# Fitting a minibinder to Cas4

Target, the CRISPR-associated exonuclease Cas4 from Thermoactinomyces: MYSDATGAGKVLVNKKWGIRGKPDEIWKMKDGTYFVVEYKSGMLKRTHPYDGDRLQLAAYFLLVEETYQAKKIRGEIRYQNRVCKVEWTPQLKEQLLTVIQQMREVEQTNETRVNIYMPKCRQCEFYKVSCTKV

Starting design, a 65-residue minibinder: SNFFMTEPTKRKDKDGNPIVVFPVAYRDIDGELQVVKVIGPEDEADETVKRTTDFFELLDRLQLQ

This is the structural model for those sequences.
């Protein structure tokens, strides 16, 4: 059974981790899986999605998890030339939570400029991620 | 959208004025995640969040061109 969320510009909040965001599309599949779609205007010029796009999608997975009490979540990032399917894994969640922690730490500083170190995780780039040509 | 943010945190500035602070994580032109810190008066927190959201949504649309 599907629930369509066409043009879903709804702001979602996760109170446990204190984030908010606005996913492009959220679909509920018949098997109860939630499927998040994010559209990008540019081309993917590498094998795996850009880190910023992957982490952004992960934030939306976290929002969907809390909002809908979702047990299974997947998604995709649609570039102009590629579609990358991404699963909501513990590894991706750990990376996202590290980013959120660094964001929270910046709140506590007196600095006006924000430089956040985003450790690269090569396994996170490709684990349960697959990209195909459009 | 190409960004997400933390919920605003209430703080006081160095003069004791009530403010809200929230980081915004956004995707830059190269696909890397960047973070900026947004600050506004506490009594304008909702307006600050809305203006921030509108700004990054506009920035995202402009990068499409």
């Amino acid at each position: 059974m599907y629930s369509d969320a066409t043009g879903a510009g709804k702001v979602l909040v996760n109170k446990k981790w204190g984030i908010r965001g606005k996913p492009d599309e959220i679909w509920k599949m018949k098997d109860g899986t939630y499927f998040v779609v994010e559209y990008k205007s540019g081309m993917l010029k590498r094998t795996h999605p850009y880190d910023g796009d992957r982490l952004q999608l992960a934030a939306y997975f976290l929002l969907v998890e809390e909002t809908y009490q979702a047990k299974k979540i997947r998604g995709e990032i649609r570039y102009q030339n590629r579609v990358c399917k991404v699963e909501w894994t513990p590894q991706l969640k750990e990376q996202l939570l590290t980013v959120i922690q660094q964001m929270r730490e910046v709140e506590q500083t007196n600095e006006t400029r924000v430089n956040i170190y985003m450790p690269k995780c090569r396994q996170c780039e490709f684990y349960k991620v697959s990209c195909t040509k459009v | 959208s190409n960004f997400f943010m933390t919920e605003p945190t209430k703080r006081k500035d160095k003069d004791g004025n009530p403010i809200v602070v929230f980081p915004v994580a956004y995707r830059d032109i190269d696909g890397e995640l960047q973070v900026v810190k947004v600050i506004g008066p506490e009594d304008e927190a909702d307006e600050t969040v809305k203006r921030t959201t509108d700004f990054f949504e506009l920035l995202d649309r402009l990068q499409l061109q």

The site combines a strand edge with a helical surface. The binder's first strand and adjoining loops hydrogen-bond to the backbone of target Gly18, Arg20 and Lys22. Its other strands lie against helices carrying target Gly52, Asp53, Met103 and Glu107.

All structures and binding effects here are computed, and none has been tested experimentally. Each mutant is made from, and compared with, the best design so far, called the working design.

## The N-terminal strand and its surroundings

Is the V49I mutant an improvement over the starting design?

Prediction: No, it is a step backward. Val49, in the binder's helix, rests against target Arg20, whereas the larger isoleucine only grazes it. Elsewhere, binder Leu33 loses target Met118, and binder Lys37 gains a backbone hydrogen bond with target Thr112. These scattered differences offer no clear cause.

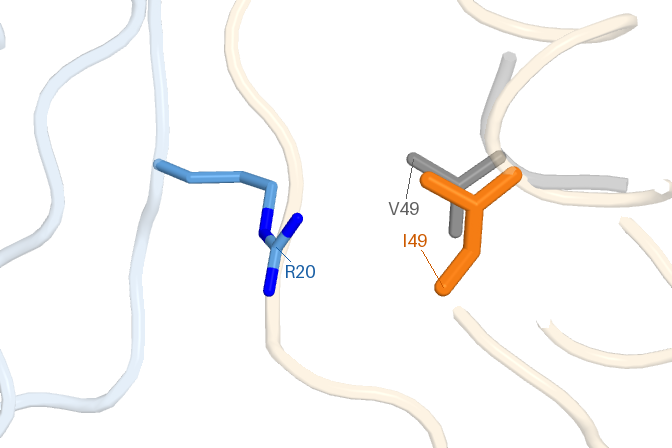
V49I beside target Arg20, with the old side chain in gray, the new one in orange and the target in blue. Dashes in these pictures mark polar contacts in a single prediction; the description keeps to bonds found in a majority of the models.

S1I: keep or toss, binding-wise?

Prediction: Toss; binding worsens. Binder Ser1 hydrogen-bonds to the backbone of target Lys22 through both its backbone and its hydroxyl. Isoleucine still touches Lys22 and adds a backbone bond to target Glu38, but loses both Lys22 bonds. A small polar residue seems better suited to this polar corner.

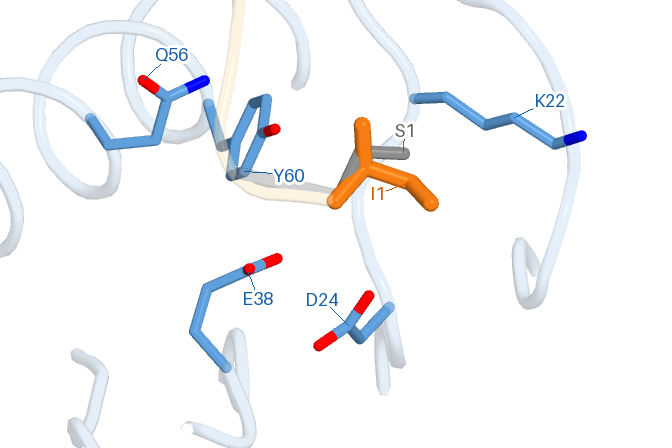
S1I among target Lys22, Asp24, Glu38, Gln56 and Tyr60.

How does A25F/R27L look for binding?

Prediction: Poor; binding deteriorates sharply, and no reliable complex emerges. Binder Ala25 normally sits against target Met103, while binder Arg27 forms a salt bridge with target Asp53. Phenylalanine may be too bulky, and leucine cannot pair with a charge, so either could be responsible.

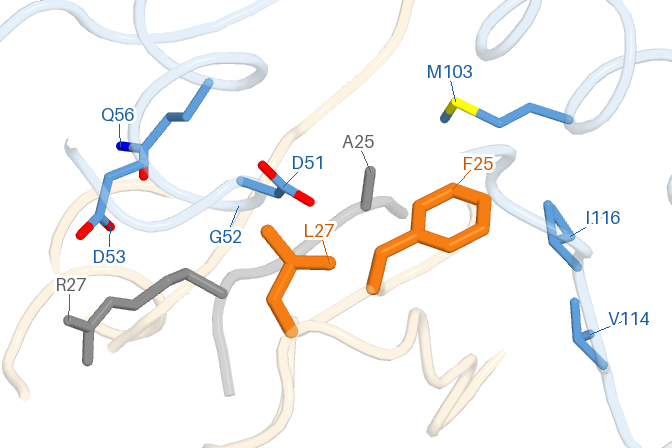
A25F/R27L laid onto the working design's pose, near target Gly52, Asp53 and Met103.

Is F4Y/M5D harmful or helpful?

Prediction: Very harmful, apparently, leaving the binder's placement uncertain. In the working design, Phe4 nestles among target Gln56, Ala59 and Met103, and Met5 lies along target Arg20. Tyrosine may bury a hydroxyl without a partner. Aspartate could attract the arginine, but it is a poor strand former and offers little packing surface.

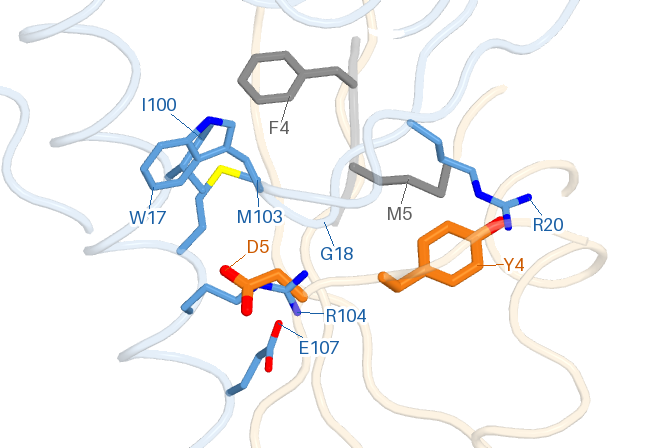
F4Y/M5D overlaid on the working design's pose, with target Arg20, Ile100 and Met103.

How would M5D/E7D change the interaction with the target?

Prediction: It would weaken it greatly, with no dependable bound arrangement. Binder Glu7 pairs its backbone with target Gly18 and its charge with target Arg20, which the shorter aspartate may not reach. M5D recurs from the previous mutant, making it a suspect, though neither mutant isolates it.

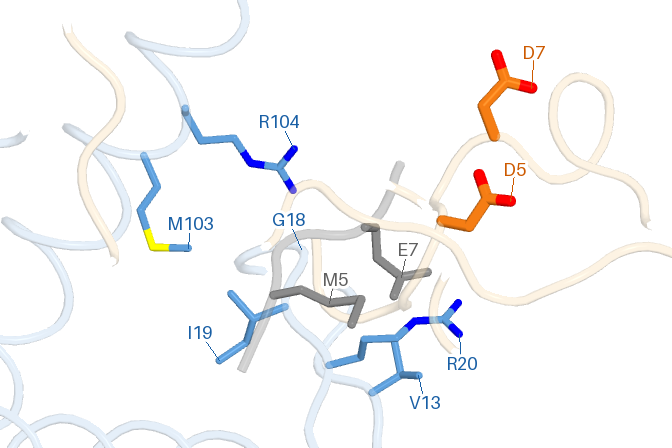
M5D/E7D placed on the working design's pose, alongside target Gly18, Ile19 and Arg20.

Does F3H/V35I improve on the working design?

Prediction: Yes, it is an improvement, and both changes carry forward. Binder Ile35 retains valine's contacts with target Met103 and Ile116, reaches Gln102 and Val106, and trades packing against Val114 for a backbone hydrogen bond. Binder His3 keeps phenylalanine's backbone bond to target Tyr60. Fuller packing at position 35 is a plausible explanation, but histidine may contribute too.

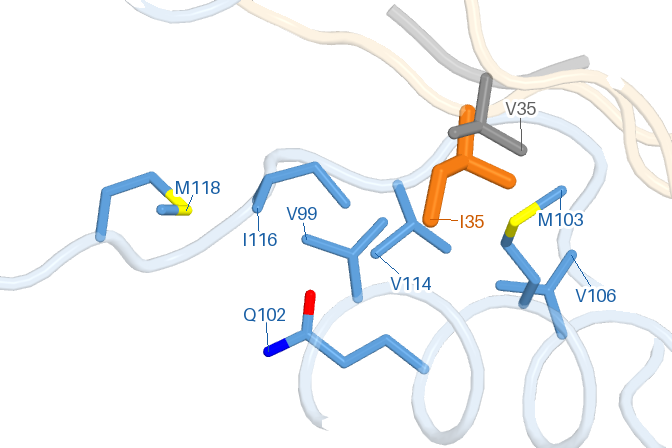
V35I among target Gln102, Met103, Val106, Val114 and Ile116.

E7M: keep or toss?

Prediction: Toss; binding worsens greatly, and the binder cannot be placed with confidence. Methionine has roughly glutamate's length but cannot form its salt bridge with target Arg20. Because this change stands alone, it suggests that charge matters at binder position 7.

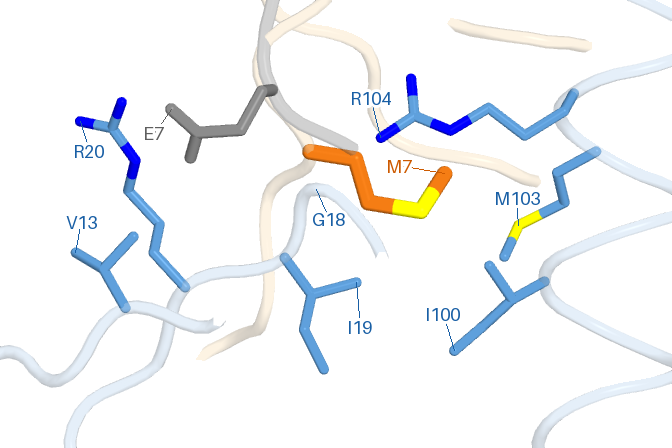
E7M near target Val13, Gly18 and Arg20.

## The sheet facing the target's helices

How does H3L/P23Y look for binding?

Prediction: Poor; binding falls steeply. Binder Leu3 preserves the backbone bond to target Tyr60. Binder Tyr23 keeps proline's contact with target Met103 but exchanges Glu107 for Val106 and Val114. Meanwhile, binder Leu33 loses target Val99, and binder Lys37 loses its bond to target Val106. The large ring may disturb neighbouring packing, although the leucine could share the blame.

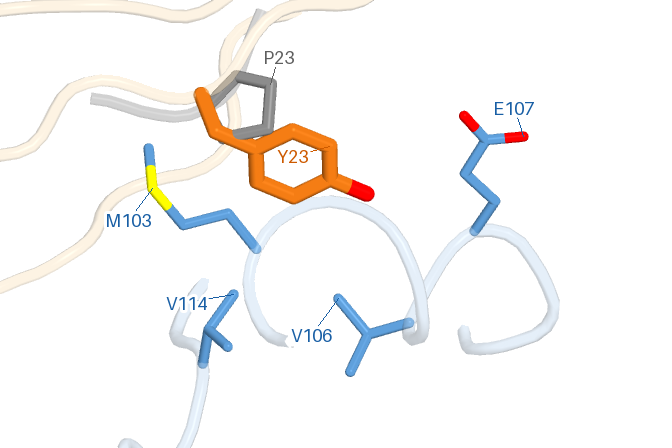
P23Y with target Met103, Val106, Glu107 and Val114.

Is V21G/G31S harmful or helpful?

Prediction: Strongly harmful, it appears, with no trustworthy complex to inspect. Binder Val21 only brushes target Glu107, but glycine there could loosen the strand. Binder Gly31 bonds backbone to backbone with target Gly52, a close approach that may not accommodate serine.

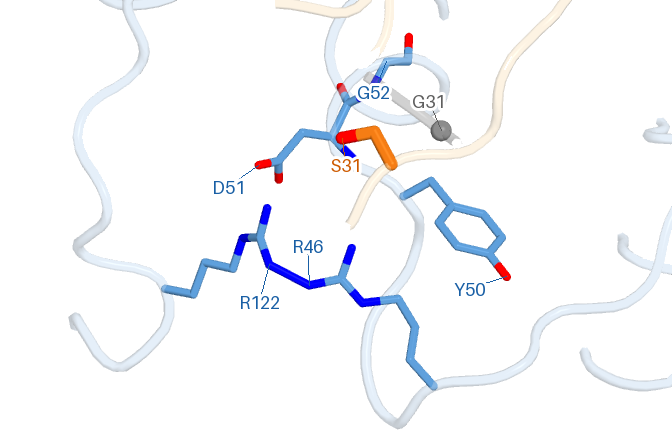
G31S laid onto the working design's pose, near target Tyr50, Asp51 and Gly52.

What would G31F do to the interaction?

Prediction: It would weaken it severely, leaving the binding mode unresolved. This time the binder glycine paired with target Gly52 changes alone. Together with the serine mutant, it suggests that the position needs glycine's small size or its unusual backbone freedom.

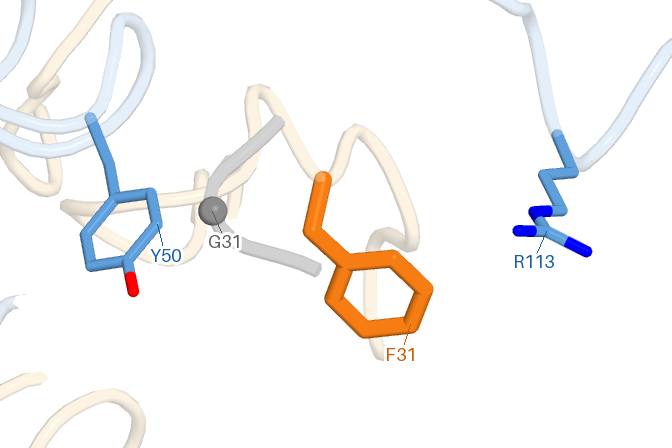
G31F overlaid on the working design's pose, with target Tyr50 and Arg113.

Is R11Q/V49I an improvement over the working design?

Prediction: Yes, binding improves, and both changes are kept. Binder Arg11 hydrogen-bonds to the backbone of target Glu107, whereas glutamine makes only glancing contact here. Binder residue 49 skims target Arg20 either way. The contacts do not explain the gain. V49I alone is unfavourable in the starting design, which points toward R11Q, but the background now differs.

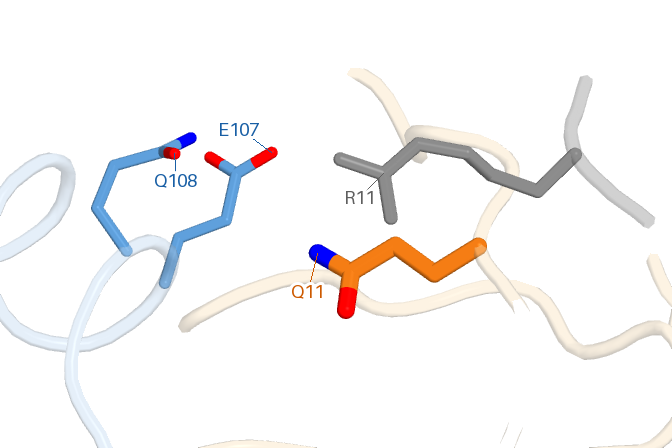
R11Q beside target Glu107 and Gln108.

R27Y/R51H: keep or toss for binding?

Prediction: Toss; binding is far worse, and no convincing pose appears. Tyrosine cannot replace the salt bridge from binder Arg27 to target Asp53. Binder Arg51 has no lasting target contact, so position 27 is the likelier cause, though histidine could unsettle the binder's helix.

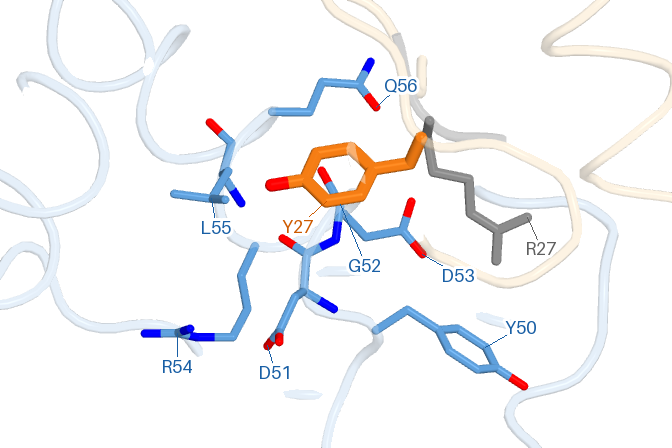
R27Y placed on the working design's pose, near target Gly52, Asp53 and Gln56.

How does L33F look for binding?

Prediction: Poor; binding deteriorates greatly, and the bound geometry becomes uncertain. Binder Leu33 fits against target Gly52, Leu55 and Val99. Phenylalanine is also hydrophobic, so the trouble probably lies in the size and shape of its rigid ring.

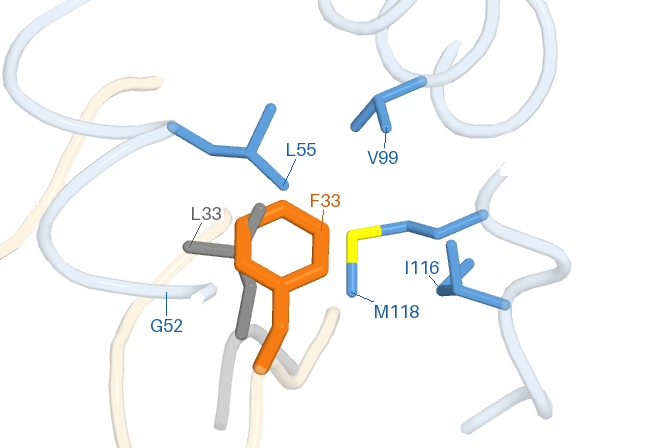
L33F among target Gly52, Leu55, Val99, Ile116 and Met118.

## Around target Met103

Is H3Y/A25S harmful or helpful?

Prediction: Harmful, apparently. Binder Tyr3 retains the backbone bond to target Tyr60, and binder Ser25 still touches target Met103. Binder Lys37 swaps packing against target Val106 for a hydrogen bond to its backbone. The contacts give no clear explanation, though serine's hydroxyl may suit the nonpolar methionine poorly.

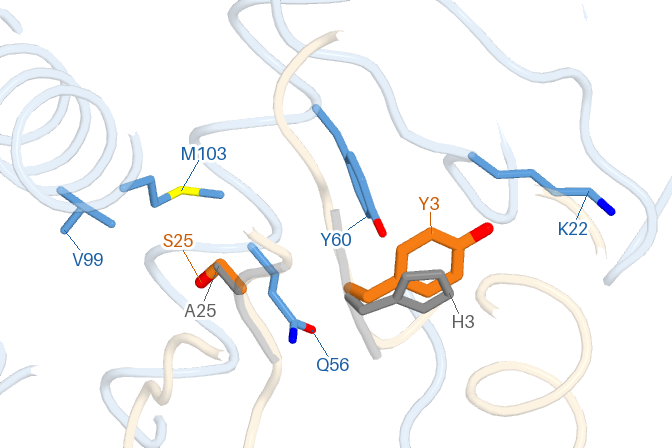
H3Y/A25S with target Lys22, Gln56, Tyr60, Val99 and Met103.

How would P23A change the interaction with the target?

Prediction: It would strengthen it, so Ala23 joins the working design. Alanine keeps proline's contacts with target Met103 and Glu107 and adds a backbone hydrogen bond to Glu107, plausibly through the amide hydrogen that proline lacks. The binder also shifts, bringing its Thr6 and Glu7 into contact with target Arg104 and its Lys37 against target Glu107.

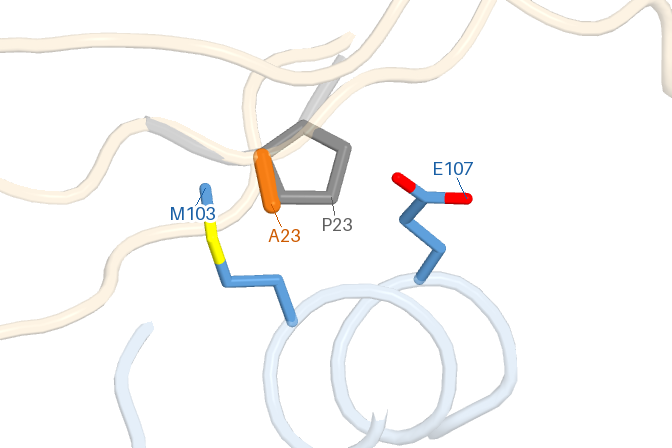
P23A beside target Met103 and Glu107.

Does F4V/D30N improve on the working design?

Prediction: No, it is a large step backward. Binder Phe4 contacts target Gln56, Ala59, Leu96 and Met103, while valine holds none of them. Binder Asn30 loses aspartate's faint contact with target Tyr50. The pose moves, and binder Ser1 loses its bonds to target Lys22 and Lys40. Removing the ring is probably the greater cost.

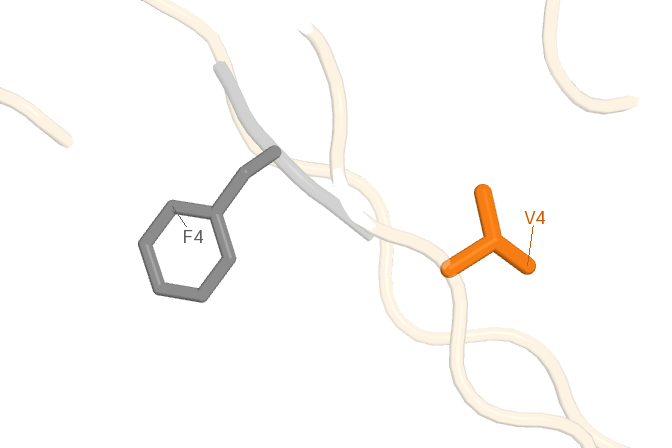
F4V, with the old binder laid onto the mutant's pose.

A23G/A25R: keep or toss?

Prediction: Toss; binding worsens drastically, with no credible bound structure. Both binder alanines lie against target Met103. Glycine removes a packing methyl and may loosen the strand, while arginine brings bulk and charge to a seemingly tight space. Their effects cannot be separated here.

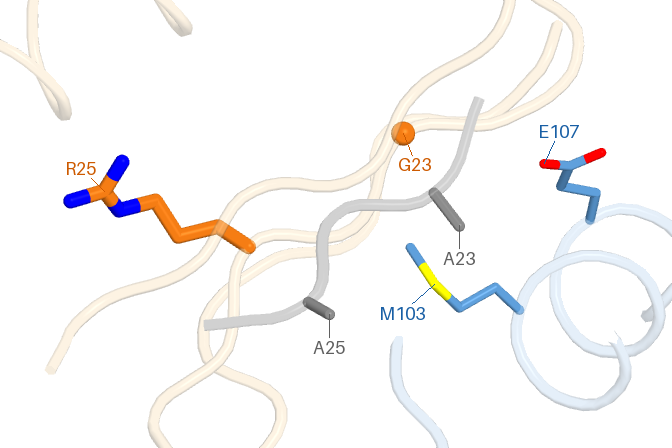
A23G/A25R overlaid on the working design's pose, with target Met103 and Glu107.

## The whole interface

The best design overall carries F3H/R11Q/P23A/V35I/V49I: SNHFMTEPTKQKDKDGNPIVVFAVAYRDIDGELQIVKVIGPEDEADETIKRTTDFFELLDRLQLQ

It is predicted to bind far better than the starting design, and its interface is modelled with confidence.

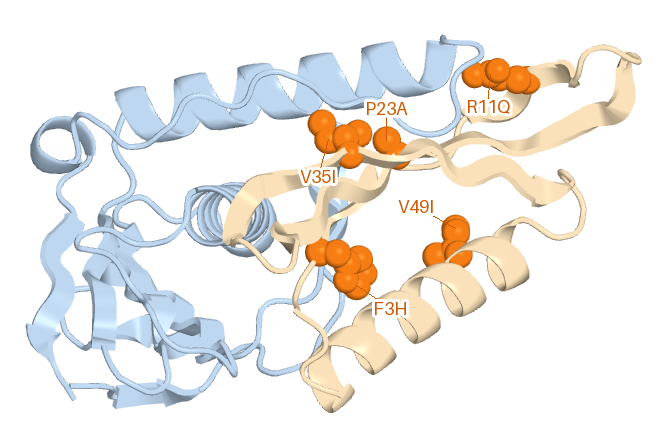
The final complex, with the target in pale blue, the binder in pale orange and side chains that differ from the start as orange spheres.

## What this target wants

Along the target's strand edge, the predictions favor backbone pairing supported by suitable binder side chains: small polar Ser1 at target Lys22, and Met5 and acidic Glu7 at target Arg20.

Over the helices, they favor closely sized nonpolar residues on the binder: aromatic Phe4, aliphatic Leu33 and Ile35, and alanines at 23 and 25 against target Met103. Position 23 appears to benefit from a backbone free to bond with target Glu107. Binder Arg27 supplies the positive partner for target Asp53, and binder Gly31 allows a close approach to target Gly52. The binder's His3, Gln11, Ile35 and Ile49 enter through paired changes, so their individual value is uncertain.

The predictions argue against a bulky hydrophobe at binder position 1, loss of charge at 7, and aromatic rings at 31 or 33. Less directly, the paired changes warn against shrinking Phe4, placing aspartate at 5, crowding 23 or 25, and giving up Arg27.